# A minibinder against a Corynebacterium HAD hydrolase-like protein

The binder covered a largely hydrophobic surface of the target, a HAD hydrolase-like protein from Corynebacterium, spanning strands, neighboring helices and the loops between them. All structures and changes in binding described here were computed, not measured.

Target sequence: MARTYKENLPTPLPGVEGMLKTLHDTGIKVGLTTGFAREIVDIIVTSMGWDNGIIDTVVAGDEVEHGRPEPAQILAVVEKLGVTDKSTVISSGDTEADVRSAQAAGVTSVGVLTGHLTREQFKSLGADHILDSSAKLLDIVGK

Starting binder, 81 residues: GVIENVPITPESRRGGRWLARFLAAVSPAIRRRLFRLLRRQARREGYSVRPLDEMERAVLAGRPFEPKSGIFSSFHMLLYQ

A model of the two together, with the target as the first chain:
């Protein structure tokens, strides 16, 4: 519906749409967390066409009492996806709050160098992995 | 399978640019609604709406938005199977 108003919507980060297609084709479930409130999430998801089954669930910022660095959003996605072993869950982000949220949730933390933090700062935080961008995540997945 | 949380939209400064481009591409009615909702959330969470005022001015003028702070949210992906 929103997609019919514009033909040139912006793309996500480079490589992310291809990665989502690969994950979907291999049966890997995808959950999203975001600071955006639910009404904003719904408009963006519909406009981008992410409501076609490529995304299994979204947890909005106003659907938990406390966002990052608290683990609540990650734990909500874990629950909605039916995860039984959190050691198989990897969470990535480019902020200190993203790393701390993953650590508090008991999942694998990945620092991504697309923001303001350096590799040294992610190492000091204790991130389990450090990548140049989220598009490189397939480099550490399933290997 | 391996499970991951992957940011699927640009974060920090690039997230502000992405959001501005998104807002420029949607219909005027959707744009007005999103700016209203974004301001409401910023106020509720105790943030200044000035960056959103600056973004709206740039979008309506057809100019690129150059964010001065990383207050703009993004989506983070978690993977399971």
């Amino acid at each position: 519906m929103a997609r019919t108003y514009k033909e040139n919507l912006p793309t996500p980060l480079p490589g992310v749409e291809g990665m989502l297609k690969t994950l979907h084709d291999t049966g890997i479930k995808v959950g999203l967390t975001t600071g955006f409130a639910r009404e904003i999430v719904d408009i963006i998801v519909t406009s981008m066409g992410w409501d076609n089954g490529i995304i299994d669930t979204v947890v909005a910022g106003d659907e938990v009492e406390h966002g990052r660095p608290e683990p609540a959003q990650i734990l909500a996605v874990v629950e909605k996806l039916g995860v039984t072993d959190k050691s198989t869950v990897i969470s990535s982000g480019d902020t200190e709050a993203d790393v701390r949220s993953a650590q508090a949730a008991g999942v694998t933390s990945v620092g991504v160098l697309t923001g303001h933090l350096t590799r040294e700062q992610f190492k000091s935080l204790g991130a389990d992995h450090i990548l140049d961008s989220s598009a490189k995540l397939l480099d550490i997945v399933g290997k | 399978g391996v499970i991951e949380n992957v940011p699927i939209t640009p974060e920090s400064r690039r997230g502000g640019r992405w959001l501005a481009r998104f807002l420029a591409a949607v219909s005027p009615a959707i744009r007005r609604r999103l700016f209203r909702l974004l301001r409401r959330q910023a106020r509720r969470e105790g943030y200044s709406v000035r960056p959103l005022d600056e973004m709206e001015r740039a979008v309506l003028a057809g100019r690129p938005f150059e964010p001065k702070s990383g207050i703009f949210s993004s989506f983070h992906m978690l993977l399971y199977q």

The binder's first helix lay against target P10, F36 and M48, and its second against target E39, I40 and I43. Its C-terminal strand paired with target K29, G31 and T33. Each trial changed the current lead, initially this starting design.

## The binder's two helices

In trial 1, predicted binding under R17E was preserved, and the lead stayed. Neither arginine nor glutamate made steady target contact from this first-helix position, which probably explains why reversing the charge mattered little.

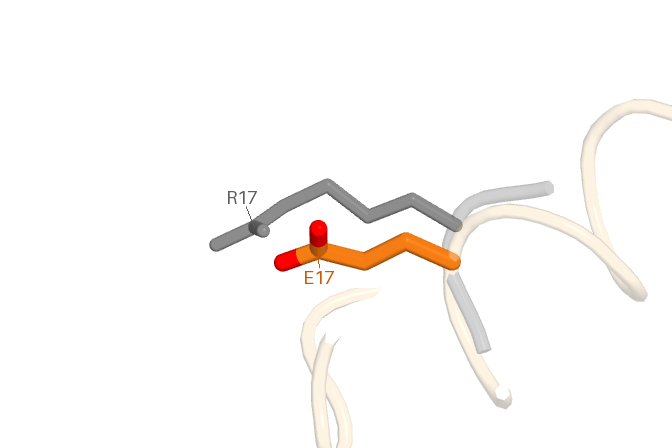
R17E, with the old side chain gray and the new orange; target residues, blue in these close-ups, are too distant to appear here. In every panel, a dashed line is a polar contact in that particular model; the description keeps to bonds found in a majority of the models.

Trial 2, T9L with L37I, seemed to disfavor complex formation in the model, relative to the current lead. Binder T9, in a loop, had grazed target L13 and W50, whereas leucine made no steady contact. In the second helix, isoleucine still rested on target E39 and I40. Its β-branched side chain suits helices less well than leucine, but neither substitution was tested alone.

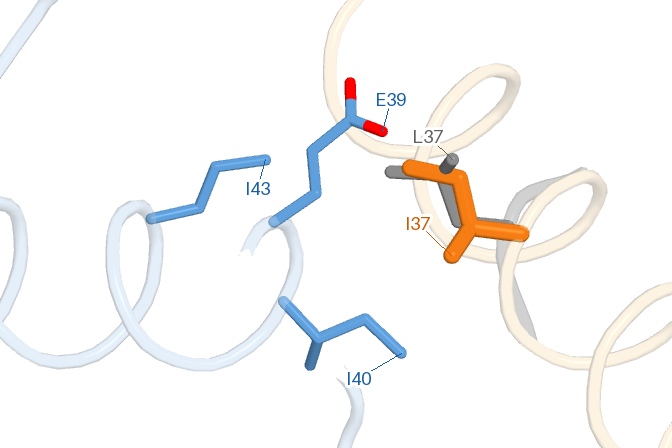
L37I beside target E39, I40 and I43.

With Q41V in place, trial 3 fell far below the current lead in predicted binding. From the second helix, binder Q41 had hydrogen-bonded to the backbone of target G35 and A37 and packed against F36 and A37. The variant could not be placed reliably on the target. Valine has no amide to satisfy that loop's backbone, a likely reason for the loss.

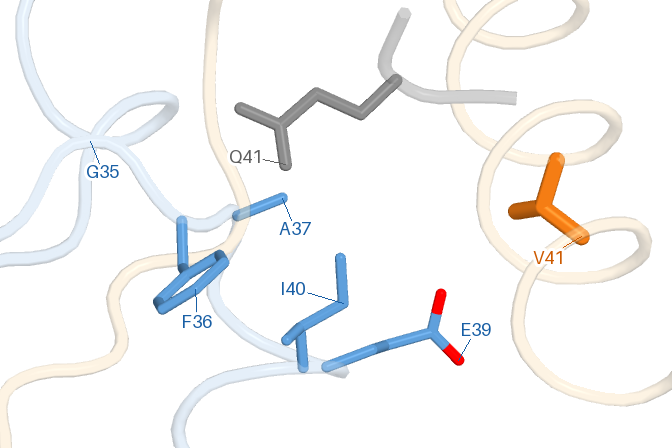
Q41V, overlaid on the earlier pose, near target G35, F36 and A37.

The predicted effect of L34K, in trial 4, was strongly unfavorable. Binder L34, also in the second helix, had sat against target I40 and I43, and with lysine no dependable binding arrangement emerged. Burying a charge against those isoleucines would presumably cost too much lost hydration.

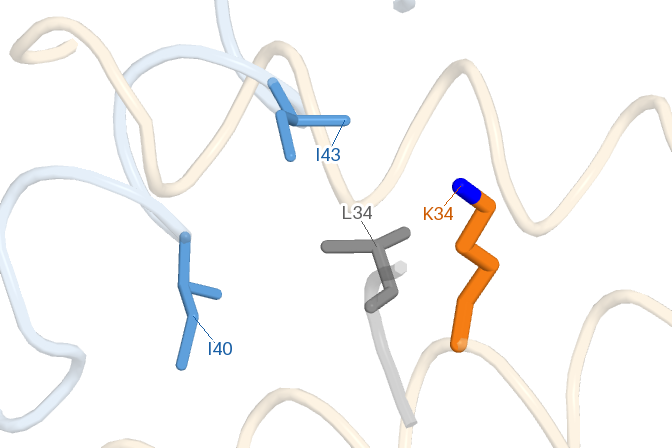
L34K, overlaid on the earlier pose, beside target I40 and I43.

## The C-terminal strand and the helical faces

Trial 5 paired L37E with Y80L and came out neutral for predicted binding, leaving the lead unchanged. Binder E37 still lay on target E39 and I40, but put like charges together, and the salt bridge from binder R40 to target E39 disappeared. In the strand, L80 kept tyrosine's backbone bond to target K29 and added hydrophobic neighbors, including V77, L81 and V89. A gain may have offset a loss.

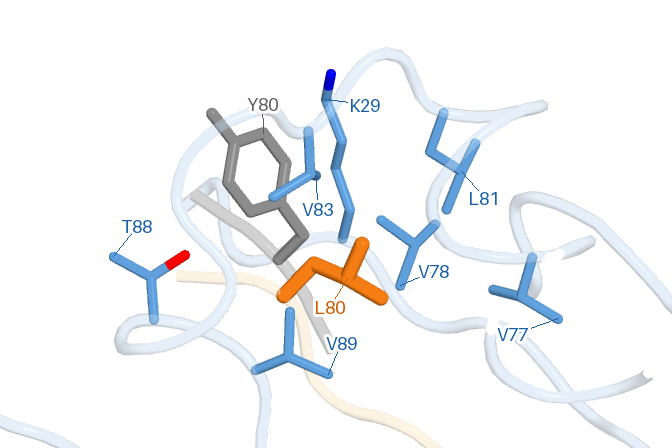
Y80L among target K29, V77, L81, V83 and V89.

In trial 6, modelled binding under F75S and Y80F held steady, and the pair was not adopted. Binder F75, just before the strand, had nestled among target L32, F36, I44 and W50; serine only brushed T33, T34 and R68. Binder F80 kept its contacts with target K29 but lost V83. The contacts do not explain why giving up so much packing cost so little.

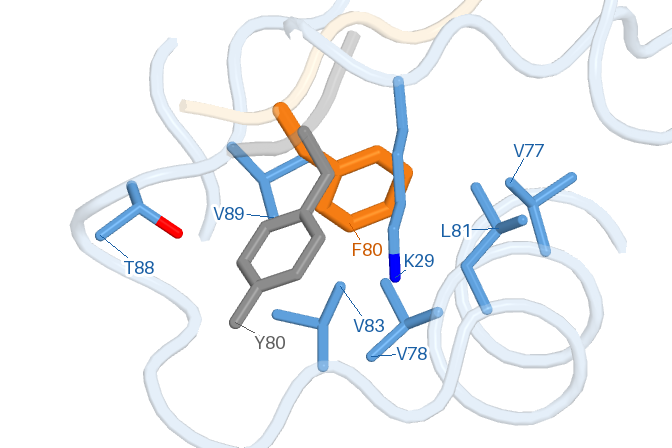
Y80F near target K29 and V83.

In trial 7, A24L appeared to leave predicted complex formation unaffected, so the lead remained. Neither side chain at this first-helix position engaged the target consistently, and the extra hydrophobic bulk apparently found nothing to cover.

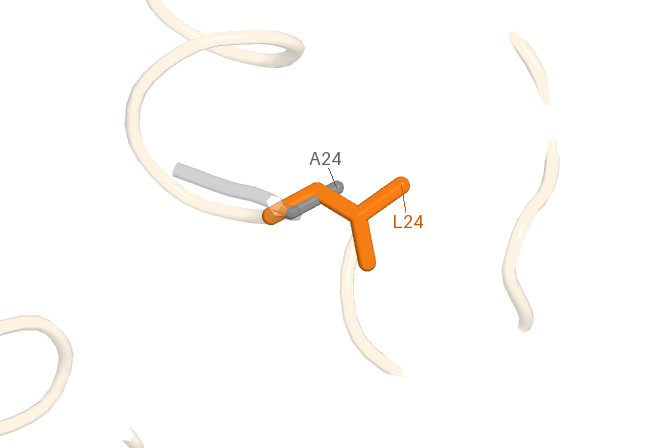
A24L, with no target residue near enough to draw.

Carrying S12A and R17E, the binder of trial 8 was predicted to outperform the current lead, and replaced it. Binder S12 had just reached target D94, while neither new residue made steady contact. Elsewhere, binder R14 gained a salt bridge to target D94 and binder P10 met target H116, although binder I8 lost its hold on target L13, V16 and L32. Since R17E alone had been neutral, S12A or the combination seems responsible, perhaps because alanine stabilized the first helix.

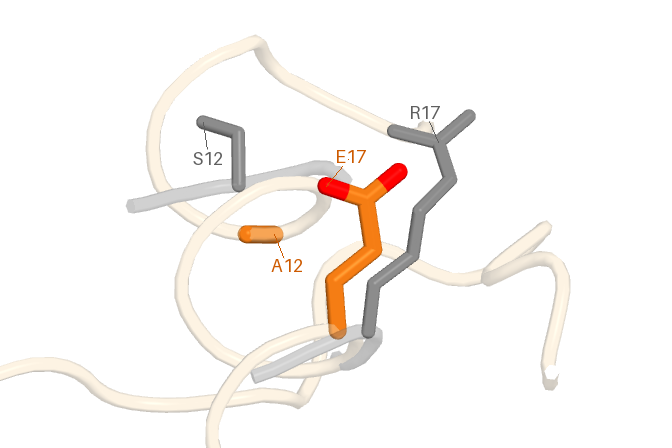
S12A and R17E, with the old binder overlaid on the new pose and no target residue close enough to show.

## Contacts around the target's F36 loop

In trial 9, P10H with S73I had an unfavorable predicted effect on binding. Histidine gave up binder P10's contact with target H116, and the salt bridge from binder R14 to target D94 vanished. In the loop before the strand, isoleucine touched target F36 but, unlike serine, not G35. Either change could have been responsible.

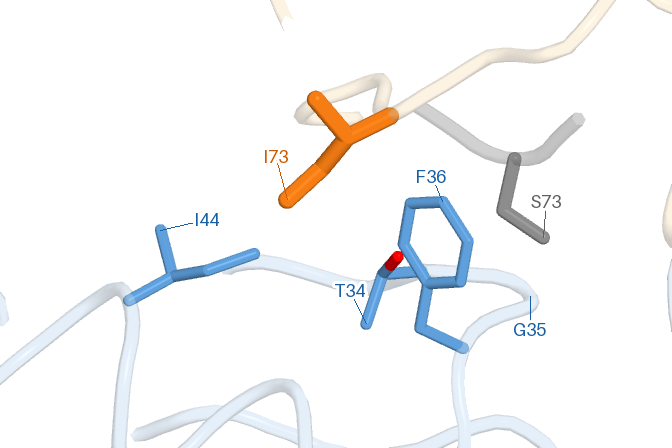
S73I beside target T34, G35 and F36.

Trial 10 combined Q41N and F75M, which proved unfavorable for computed binding. Binder N41 kept the hydrogen bonds to the backbone of target G35 and A37, but packed on I40 instead of F36 and A37. Binder M75 retained only target T34 from phenylalanine's pocket. Binder L19 and S73 also lost target F36, suggesting a general loosening there. Because serine had been tolerated at position 75, losing the ring is an incomplete explanation.

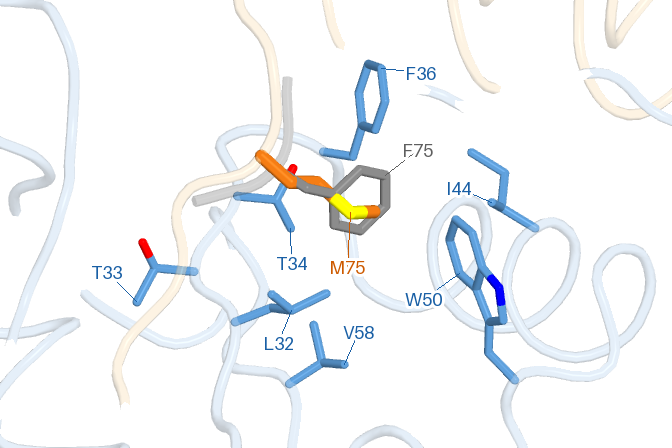
F75M amid target L32, T34, F36, I44 and W50.

In trial 11, predicted binding under R33Y and L38M was severely impaired. In the second helix, tyrosine kept binder R33's packing on target I43 but could not replace its salt bridge to E39. Methionine, like leucine, contacted target F36 and I40. The binder also shifted on the target. The missing charge pair and the more flexible methionine are both plausible causes.

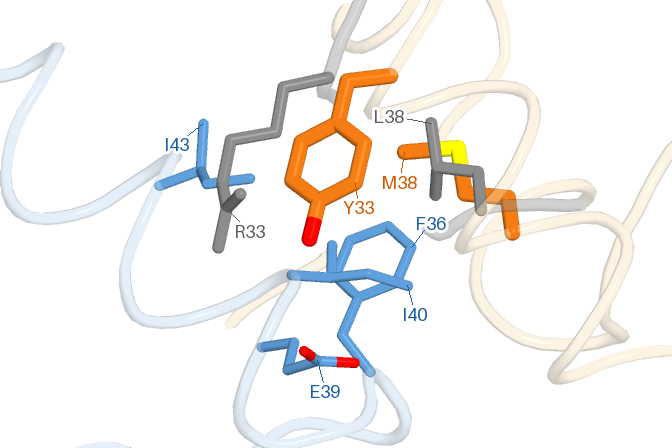
R33Y and L38M facing target F36, E39, I40 and I43.

## The strand, its preceding loop and the first helix

Compared with the current lead, M77V with L78A in trial 12 seemed to make little difference to modelled complex formation, and was not kept. Binder V77 held on to target L32 but lost M19, L20 and V30, while binder A78 kept target S91 but lost I74 and V77. The backbone bonds to target S92 and G31 survived, and binder Q81 gained one to target T88. Strand pairing may have compensated for the smaller side chains.

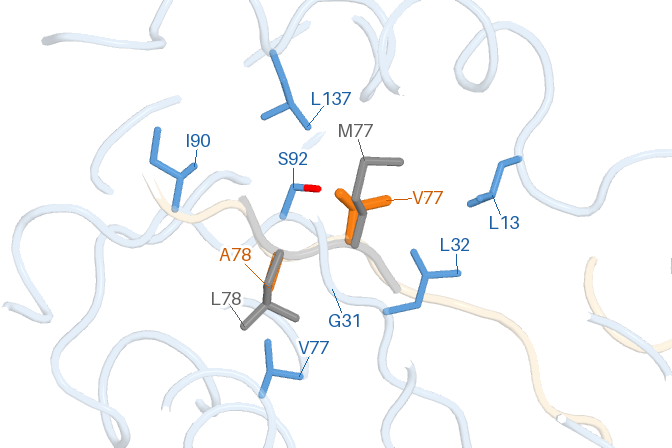
M77V and L78A near target G31, L32, V77 and S92.

With L38P and F75K, the binder of trial 13 was predicted to underperform the current lead by a wide margin. Binder L38 had covered target F36 and I40, and binder F75 had occupied the adjoining pocket; the variant's position on the target was uncertain. Proline can break a helix and lysine is costly to bury, so either might have sufficed.

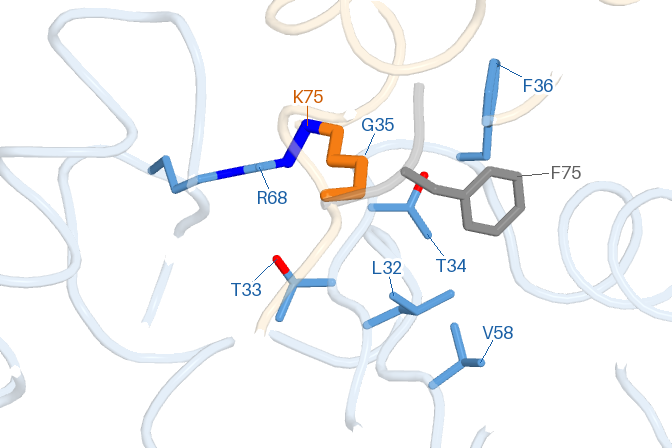
F75K near target L32, T34, F36 and R68.

For G15A, in trial 14, the computed effect on binding was favorable, and this design became the current lead. Neither residue touched the target steadily. However, binder E11 gained contact with target G115 and a hydrogen bond to the H116 backbone, and binder W18 reached target F36. Alanine favors a helix far more than glycine does, so it probably steadied the first helix and positioned these neighbors.

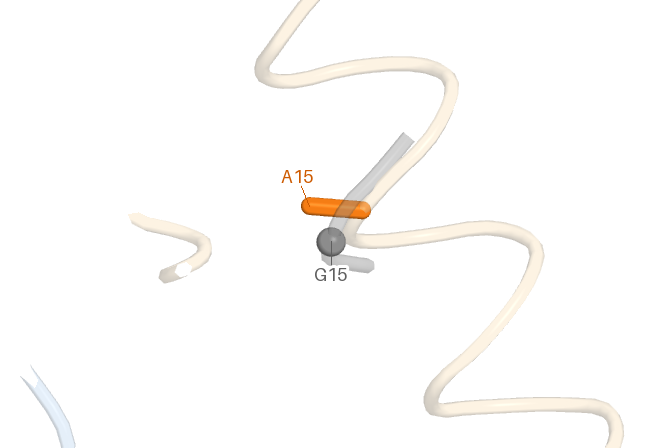
G15A, with no target residue within drawing range.

Trial 15, H76F with M77F, was unfavorable for predicted binding. Binder F76 kept its backbone bond to target T33 but could not make histidine's hydrogen bonds to R68 and D98. Binder F77 still contacted target V16 and L32, but traded L13, M19 and L137 for L20 and I55. Unsatisfied polar partners or an awkwardly rigid ring could account for the decline.

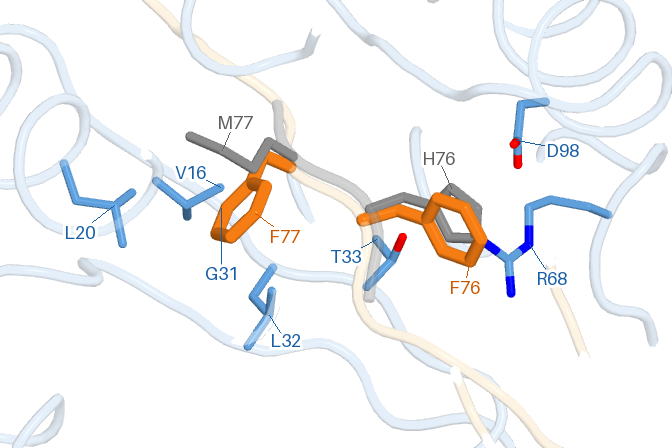
H76F and M77F among target V16, L20, L32, R68 and D98.

In trial 16, binding under S73P was expected to be about the same, and the lead stood. Proline lay against target G35 and F36 just as serine had, suggesting that this binder loop did not need the hydroxyl.

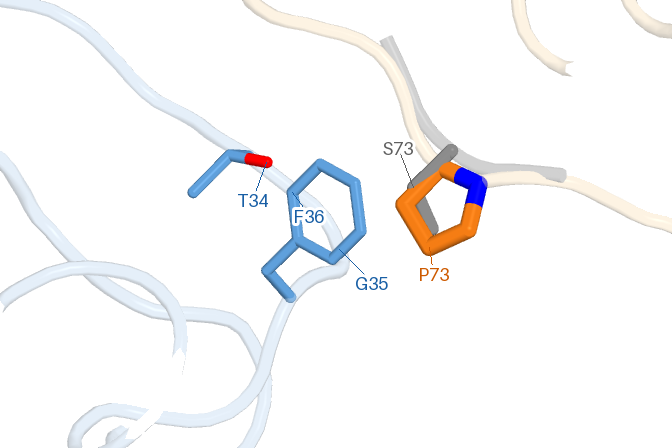
S73P against target T34, G35 and F36.

Relative to the current lead, M77S in trial 17 seemed to strongly disfavor predicted complex formation. Binder M77 had reached target L13, V16, M19, L32 and L137 and bonded through its backbone to S92. Serine sustained none of this. Together with the earlier tolerance of valine, that suggests hydrophobic burial helped hold the strand in place.

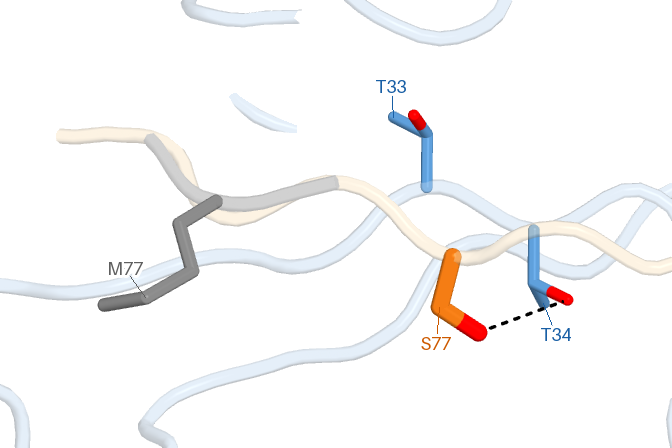
M77S, with the old binder overlaid on the new pose, near target T33 and T34.

With Q81N, the binder of trial 18 roughly matched the current lead in predicted binding and did not displace it. Asparagine kept target V141 and added I28, but lost glutamine's hydrogen bonds to T88 and G142. These bonds at the binder's tip apparently contributed little.

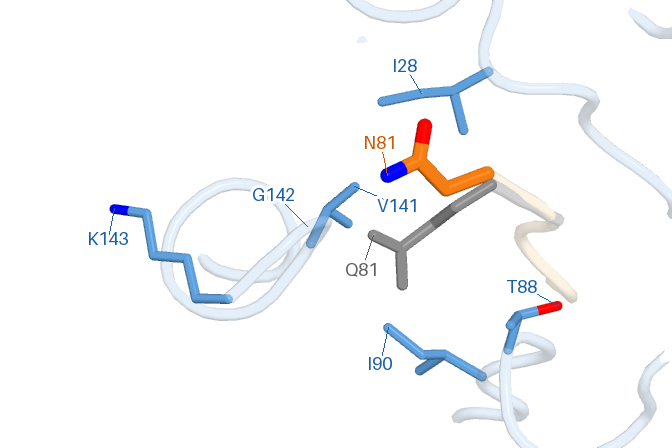
Q81N near target I28, T88, V141 and G142.

## The interface as a whole

The best design came from trial 14 and carried S12A, G15A and R17E. Its predicted binding was far better than the starting design's, with a confidently modelled interface, although none of the substituted residues touched the target steadily.

Final binder: GVIENVPITPEARRAGEWLARFLAAVSPAIRRRLFRLLRRQARREGYSVRPLDEMERAVLAGRPFEPKSGIFSSFHMLLYQ

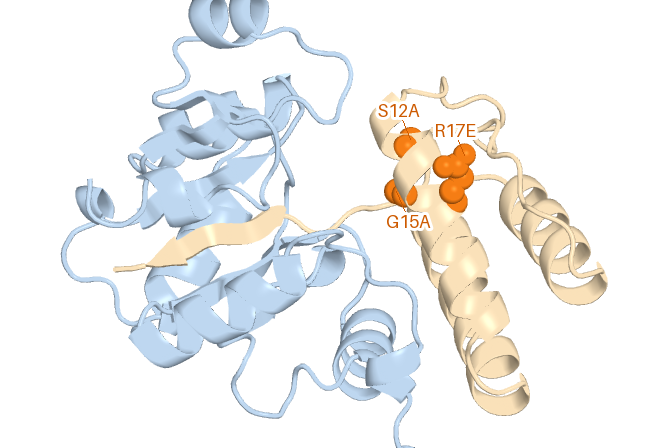
The final complex, with the target pale blue, the binder pale orange and the substituted side chains as orange spheres.

The predictions favor a binder with hydrophobic side chains at position 34, against target I40 and I43, and at 77, against target L32 and its neighbors. They also favor glutamine at 41, bonding to the backbone of target G35 and A37. Paired substitutions gave weaker support for keeping binder R33 near target E39, L38 on target F36 and I40, and H76 beside target R68 and D98. Binder F75 filled a hydrophobic pocket, though the evidence that it was needed was mixed.

Alanine at binder positions 12 and 15 appears useful, probably by supporting the helix that presents E11, R14 and W18. Positions 17, 24, 73 and 81 offer some freedom. The predictions argue most clearly against a charge at 34, a side chain without hydrogen-bonding groups at 41, and a small polar residue at 77.